Side-chain replacements in a minibinder against an Acinetobacter ThiS family protein

The target was a ThiS family protein from Acinetobacter, a member of a group of small sulfur carriers. Its binding site combined hydrophobic strand residues with loops and charged side chains around them.

Target sequence: MAEIKIKIETYGVIERHLPKDLILSCIENGLVAEILKQISDRYPDSLKSLDRCACAIGDEIISRHQKLSKDCTLVLLSPVAGG

Starting minibinder, 94 residues: QYKFEFDRKQAREFFKFFKEMLKELWEEADEEDIEELEEIEELLKAFEEVLKAEDTEKVEKILISLLRKIVSRLLRYLRRKRERKERRKRRRKQ

Here is the predicted structure of the unmutated complex.
């Protein structure tokens, strides 16, 4: 029953929809996608930006299907909306 | 592939995003920052050049590799600048 803490960093349009110091918890080996769902459930206005963002941990872009095994900072990079 | 590959439209959106971020970073740059920002600019120029190529599987792999390098360098740069600003604020107590 280990919980891990995920700090959220944001760059781009998604900054408008999330608080600055957002920290979430999940069970060890939770998916990045599940963290994103927690965010969109709490902040529905972020859904469009979350759908278009790239996710990174440390300095590596990661898949939304990747499992999170320890405390980390999840970076969300949301380019300017529009075509 | 396990990772979702981004399309050419999304790659152009990230190019614009990085270009705008880099402009803002240059406005705040110190002498120590010039070399690092120039390296990021070189990666961004390479990214733009590859965007002109045909949309093939090989070109997409190169774009993803460049994207990772650009994100890596930008995030390291931003963290270092943030930490320096915080340390300077703590030292400036009078």
């Amino acid at each position: 029953m280990a919980e891990i803490k995920i700090k959220i960093e944001t760059y781009g349009v998604i900054e408008r929809h999330l608080p600055k110091d957002l920290i979430l918890s999940c069970i060890e080996n939770g998916l990045v996608a599940e963290i994103l769902k927690q965010i969109s459930d709490r902040y529905p206005d972020s859904l469009k930006s979350l759908d278009r963002c790239a996710c990174a941990i440390g300095d590596e872009i990661i898949s939304r299907h990747q499992k999170l095994s320890k405390d980390c900072t999840l970076v969300l990079l949301s380019p300017v909306a529009g075509g | 592939q396990y990772k979702f590959e981004f399309d050419r439209k999304q790659a152009r959106e990230f190019f614009k995003f990085f270009k705008e971020m880099l402009k803002e970073l240059w406005e705040e740059a110190d002498e120590e920052d010039i070399e690092e920002l120039e390296e990021i600019e070189e990666l961004l120029k390479a990214f733009e050049e590859v965007l002109k190529a045909e949309d093939t599987e090989k070109v997409e792999k190169i774009l993803i590799s460049l994207l990772r390098k650009i994100v890596s360098r930008l995030l390291r740069y931003l963290r270092r600048k943030r930490e320096r600003k915080e340390r300077r604020k703590r030292r400036r107590k009078q």

All structures and outcomes here were computed, and no affinity was measured. Each variant was made from, and compared with, the best design so far, called the template.

At the start, the binder's first helix laid Phe14 and Phe17 against a target patch that included Tyr11, Ala54, Leu77 and Pro79. Its third helix set Leu67 and Val71 against target Ile61, and Leu78 against target Tyr11. Salt bridges joined binder Glu13, Arg76 and Arg82 to target Arg52, Asp59 and Glu9, respectively.

The first variant, Y2K+E13D+R82G, left predicted binding about unchanged and was not kept. In the binder's first helix, the shorter Asp13 lost the salt bridge to target Arg52 but still touched target Pro79. Gly82 gave up the bridge to target Glu9, and loop position 2 lost only glancing contacts. Neither bridge seemed essential, although new contacts from binder Phe14 and Val71 to target Leu77 may have compensated.

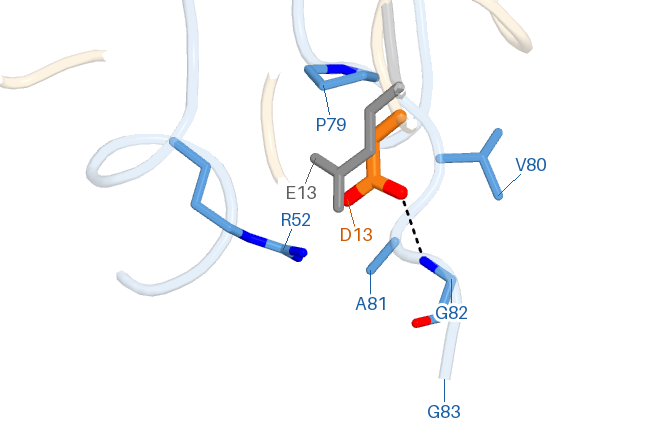
E13D near target Arg52 and Pro79, with the old side chain gray, the new one orange and target residues blue. The close-ups each come from a single predicted structure, whose polar contacts are dashed; only those that persist from model to model count as bonds in the text.

K3R+E27K was predicted to bind better and became the template. Neither new side chain, in the opening loop or the first helix, held a lasting contact with the target. The binder settled differently, however, bringing its Arg68 against target Glu60 and its Arg82 against target Tyr11 and the Thr10 backbone. Any benefit was probably indirect and could not be assigned to either replacement.

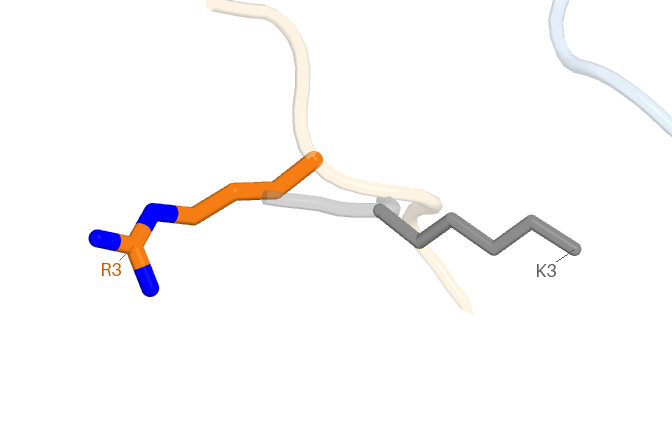
K3R, with the old binder overlaid on the new pose and no target residue close enough to draw.

V71A scored below the template and was dropped. From the third helix, valine had touched target Asp59 and Ile61, whereas alanine reached only Ile61. The binder also moved, and its Glu24 and Arg68 lost contact with target Val80 and Glu60. The branched side chain probably filled space that helped seat the helix.

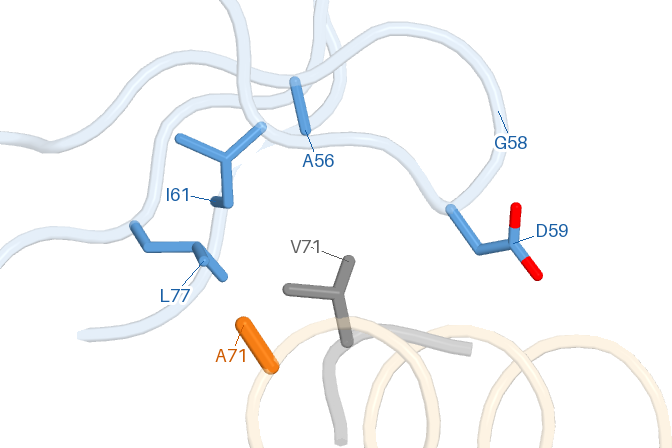
V71A beside target Asp59, Ile61 and Leu77.

F17L was expected to enhance affinity by a large margin, and it was carried forward. Leucine in the first helix met the same target residues as phenylalanine: Ala54, Leu77, Ser78 and Pro79. The contacts alone therefore did not explain the gain. A smaller, more flexible hydrophobic side chain may have fitted this patch more comfortably than a rigid ring.

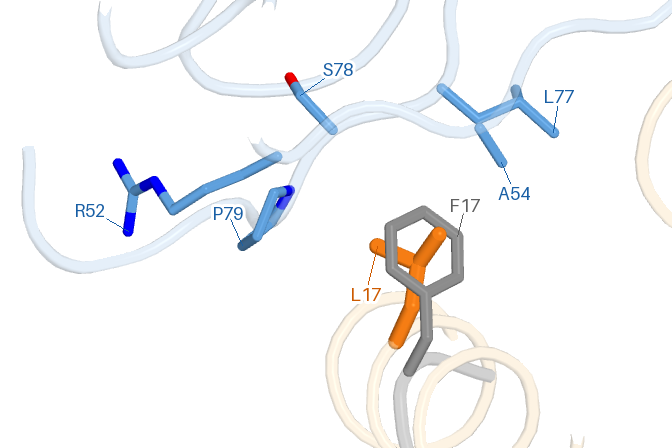
F17L among target Ala54, Leu77, Ser78 and Pro79.

With E24A+L78I, predicted binding was sharply reduced, and the template stayed. Binder position 24 still touched target Val80, and binder position 78 still touched target Tyr11, so no lost partner accounted for the drop. Isoleucine branches nearer the backbone than leucine and may have suited the helix or the tyrosine ring less well, but removal of the glutamate could equally have mattered.

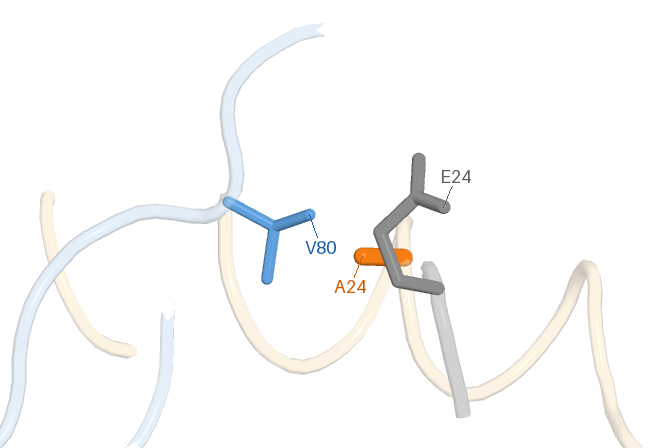
E24A next to target Val80.

L67I+R68Q+R82I, all in the third helix, underperformed badly in silico and was discarded. Binder Ile67 stayed against target Ile61. Gln68 traded a salt bridge with target Glu60 for hydrogen bonds to the target backbone at Asp59 and Ile61. Ile82 still touched target Tyr11 but lost the Thr10 backbone hydrogen bond and a salt bridge with Glu15. Removing positive charge opposite acidic residues was a plausible cause, though no replacement was isolated.

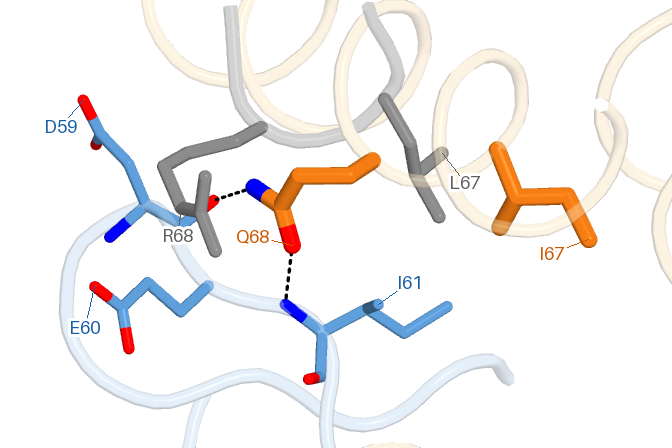
R68Q and L67I beside target Asp59, Glu60 and Ile61.

R82K scored level with the template, so arginine stayed. Lysine preserved the contact with target Tyr11, the hydrogen bond to the Thr10 backbone and the salt bridge with Glu15. Either long, positive side chain apparently served here.

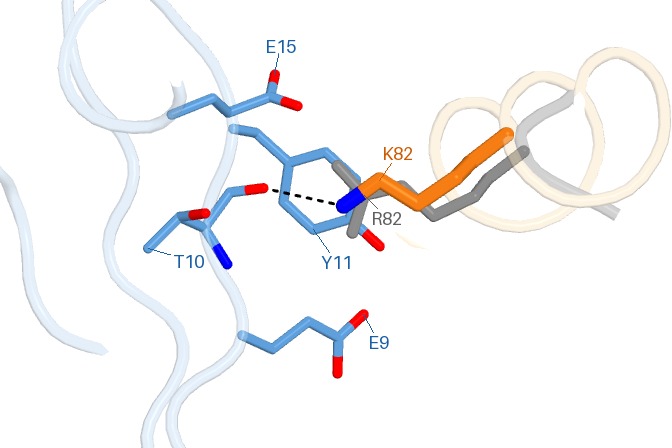
R82K near target Thr10, Tyr11 and Glu15.

K23E made no real difference to predicted binding and was not adopted. This first-helix position had no persistent target partner with either charge, which probably explained why the reversal was tolerated.

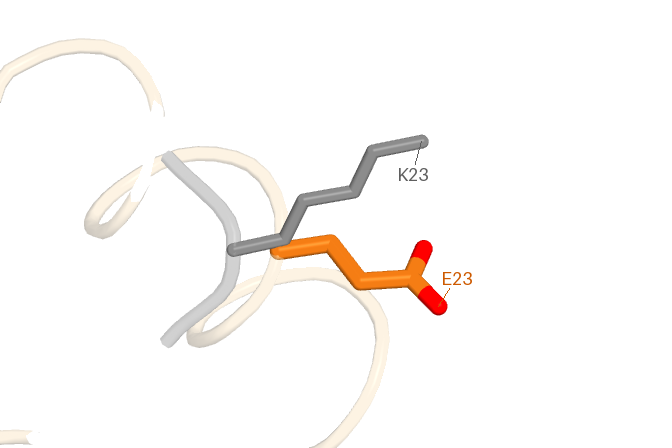
K23E, with no target residue close enough to draw.

Y2F+F4Y+E20D performed about the same in silico, leaving the template in place. In the binder's opening loop, Tyr2 had touched target Glu60 and Ile62 and hydrogen-bonded to the Ile61 backbone, while Phe2 only grazed target Gln66. Meanwhile Tyr4 settled against target Ile61, Ile62 and Ser63, perhaps offsetting that loss. Binder position 20 remained at the fringe of the interface.

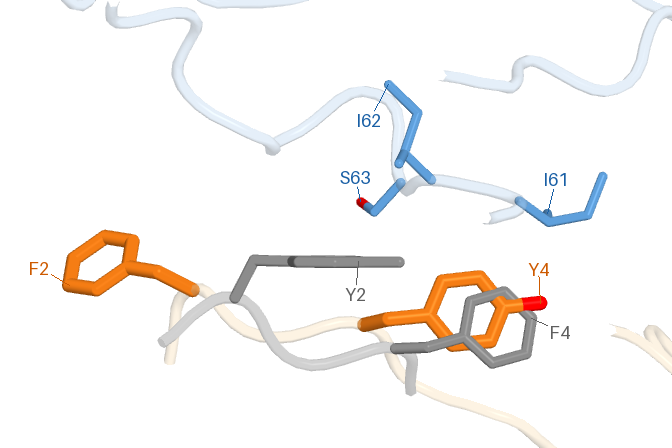
Y2F and F4Y near target Ile61, Ile62 and Ser63, with the old binder overlaid on the new pose.

For Y2F+E24K, predicted binding was unchanged, and the template was retained. Binder Phe2 again gave up the tyrosine's contacts, this time resting on target Gln66, which suggested that they were dispensable. Binder Lys24 touched target Val80 as glutamate had, consistent with a contact made by the side chain's carbon atoms regardless of charge.

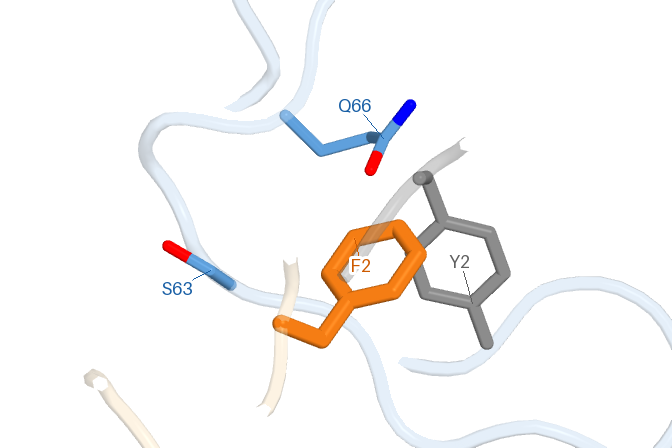
Y2F near target Ser63 and Gln66, with the old binder overlaid on the new pose.

R79N+K89W scored far below the template and was set aside. In the third helix, Arg79 had formed a salt bridge with target Glu9, whereas the shorter, neutral asparagine hydrogen-bonded to target Tyr11. Binder Trp89 removed a positive charge from near target Lys20 but found no partner. The lost bridge was the more obvious explanation, although the tryptophan could have contributed.

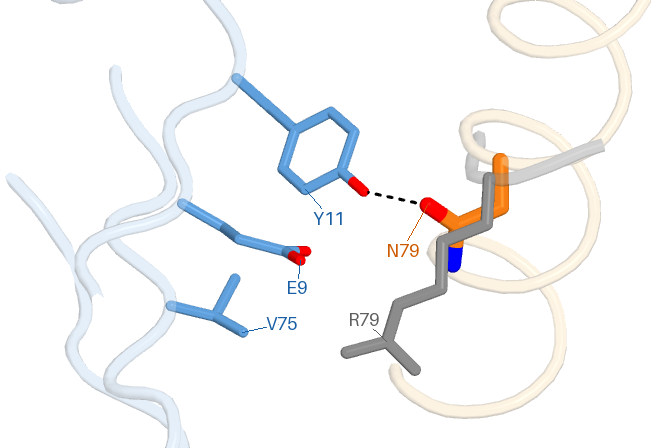
R79N near target Glu9, Tyr11 and Val75.

F14W+L78K was predicted to bind worse and was not kept. The binder adopted a different orientation, in which its Trp14 retained target Ala54 but exchanged Ile61 for Leu77 and Pro79. Binder Lys78 still lay against target Tyr11. The larger ring may have displaced the first helix, or the charged lysine may have been a poorer partner for the tyrosine.

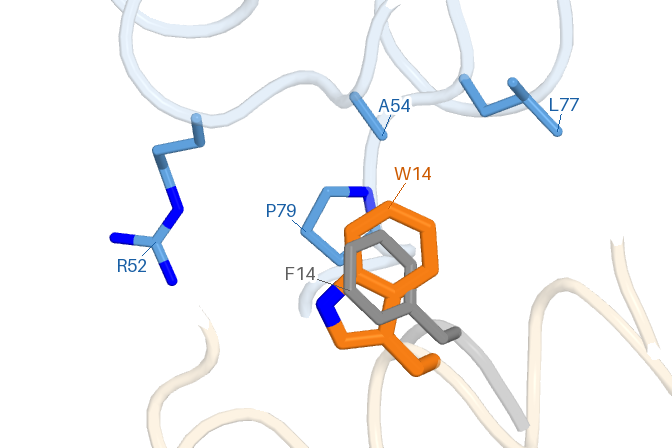
F14W near target Ala54, Leu77 and Pro79, with the old binder overlaid on the new pose.

R68E+V71F+L75V was expected to reduce affinity greatly, so the template stood. Binder Glu68 lost the salt bridge and put a negative charge beside target Glu60. Binder Phe71 spread across target Ala54, Ala56, Ile61, Val75 and Leu77, while the shortened side chain at binder position 75 kept target Tyr11 but lost target Val75. Repulsion, crowding or the lost contact could each have hurt, and the ring's wider reach did not rescue the combination.

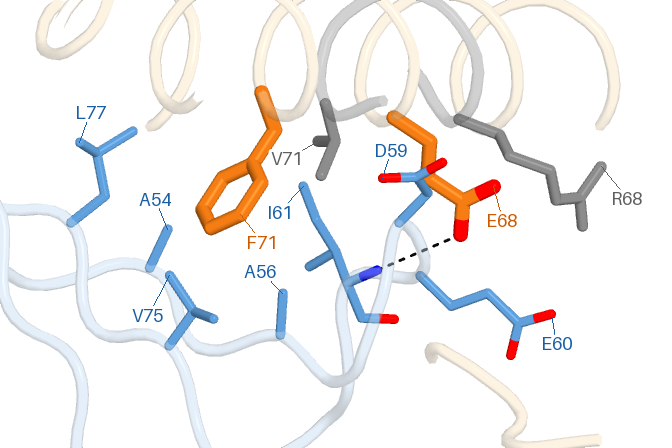
V71F and R68E near target Ala54, Ala56, Glu60, Ile61 and Leu77.

E20K+I64S+K85R outperformed the template in silico and replaced it. Binder positions 64 and 85, in the third helix, had no regular target partner before or after. Binder Glu20 had only brushed target Pro79, and the new lysine sat near target Arg52, a pairing that would ordinarily repel. The contacts did not explain the improvement.

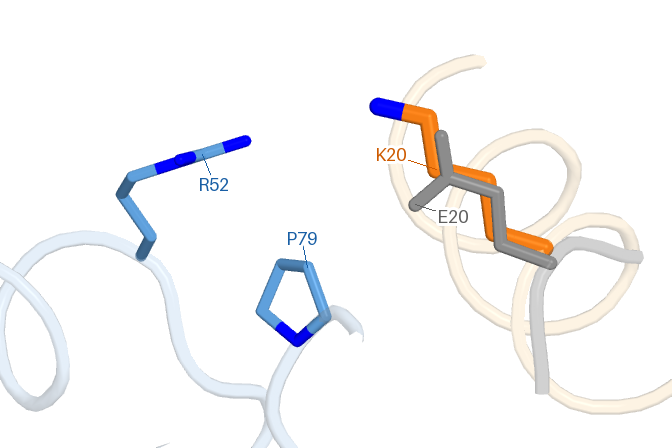
E20K near target Arg52 and Pro79.

R82K+K93N scored on a par with the new template and was not taken forward. Binder Lys82 kept its contacts with target Thr10 and Tyr11 but this time lacked the salt bridge with Glu15, suggesting that the bridge was not critical. Position 93, at the binder's far end, had no target partner in either form.

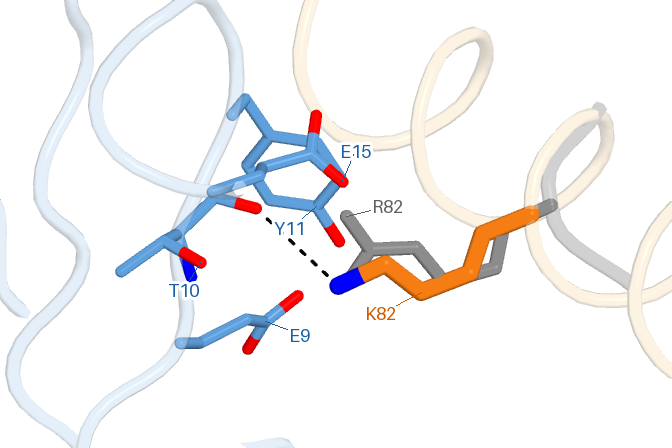
R82K near target Thr10, Tyr11 and Glu15.

Predicted binding was reduced by F4I+L17F+R82K, which was dropped. Binder Ile4 gained contacts with target Ile61 and Ile62, but Phe17 lacked leucine's contact with target Ser78, and binder Phe14 left target Ala54. Lys82 again missed target Glu15. Since that lysine had been tolerated before, the restored phenylalanine was the likeliest cause.

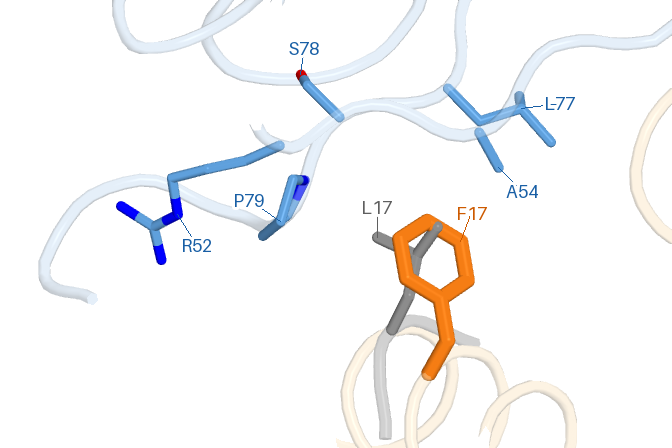
L17F near target Ala54, Leu77, Ser78 and Pro79.

L17F alone scored far below the template, so leucine remained. Both side chains touched target Ala54, Leu77, Ser78 and Pro79. This reversal confirmed the computed preference for leucine in a different sequence background, and again pointed to shape as the probable reason.

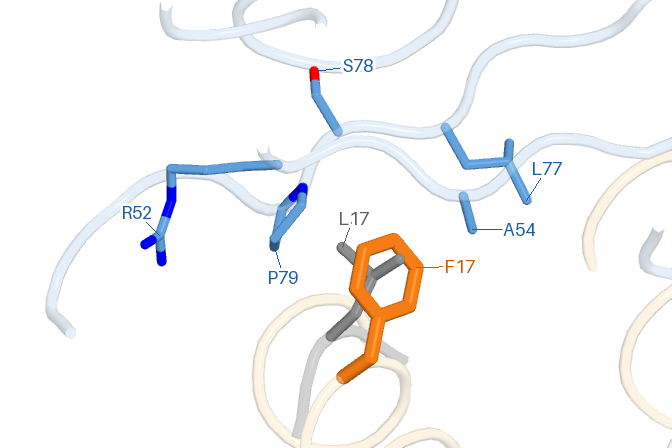
L17F among target Arg52, Ala54, Leu77, Ser78 and Pro79.

The best design overall carried K3R+F17L+E20K+E27K+I64S+K85R. It was predicted to bind far better than the starting design, with a confidently modelled interface.

Final sequence: QYRFEFDRKQAREFFKLFKKMLKELWKEADEEDIEELEEIEELLKAFEEVLKAEDTEKVEKILSSLLRKIVSRLLRYLRRKRERRERRKRRRKQ

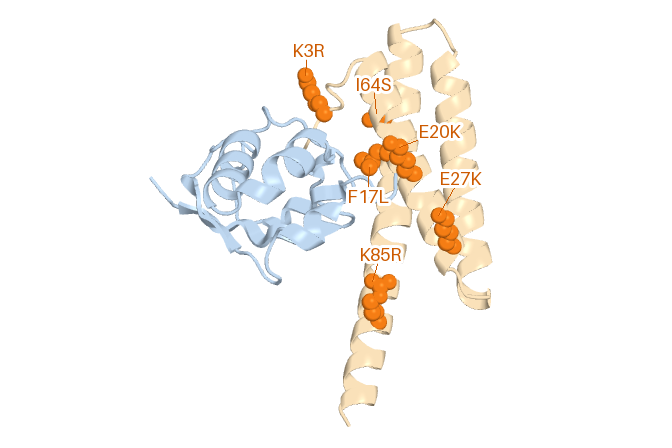
The final complex, with the target pale blue, the binder pale orange and side chains that differ from the start as orange spheres.

The predictions favored well-fitted hydrophobic side chains at the center of this site. The clearest preferences were leucine over phenylalanine at binder position 17, facing target Ala54, Leu77, Ser78 and Pro79, and valine over alanine at binder position 71, against target Asp59 and Ile61. Binder Phe6, Phe14, Phe18 and Leu67 also covered target Ile61, while binder Leu75 and Leu78 covered target Tyr11, though none of these was tested alone.

Around that center, the predictions favored positive side chains facing the target's acids: binder Arg68 at Glu60, Arg79 at Glu9, and arginine or lysine at position 82 near Thr10, Tyr11 and Glu15. Binder positions 2, 23 and 93 appeared permissive. The changes to avoid were phenylalanine at 17 and alanine at 71. On evidence from combined replacements only, the predictions also argued against larger rings at 14 or 71, replacing the leucines at 75 or 78, and removing the positive charge at 68 or 79.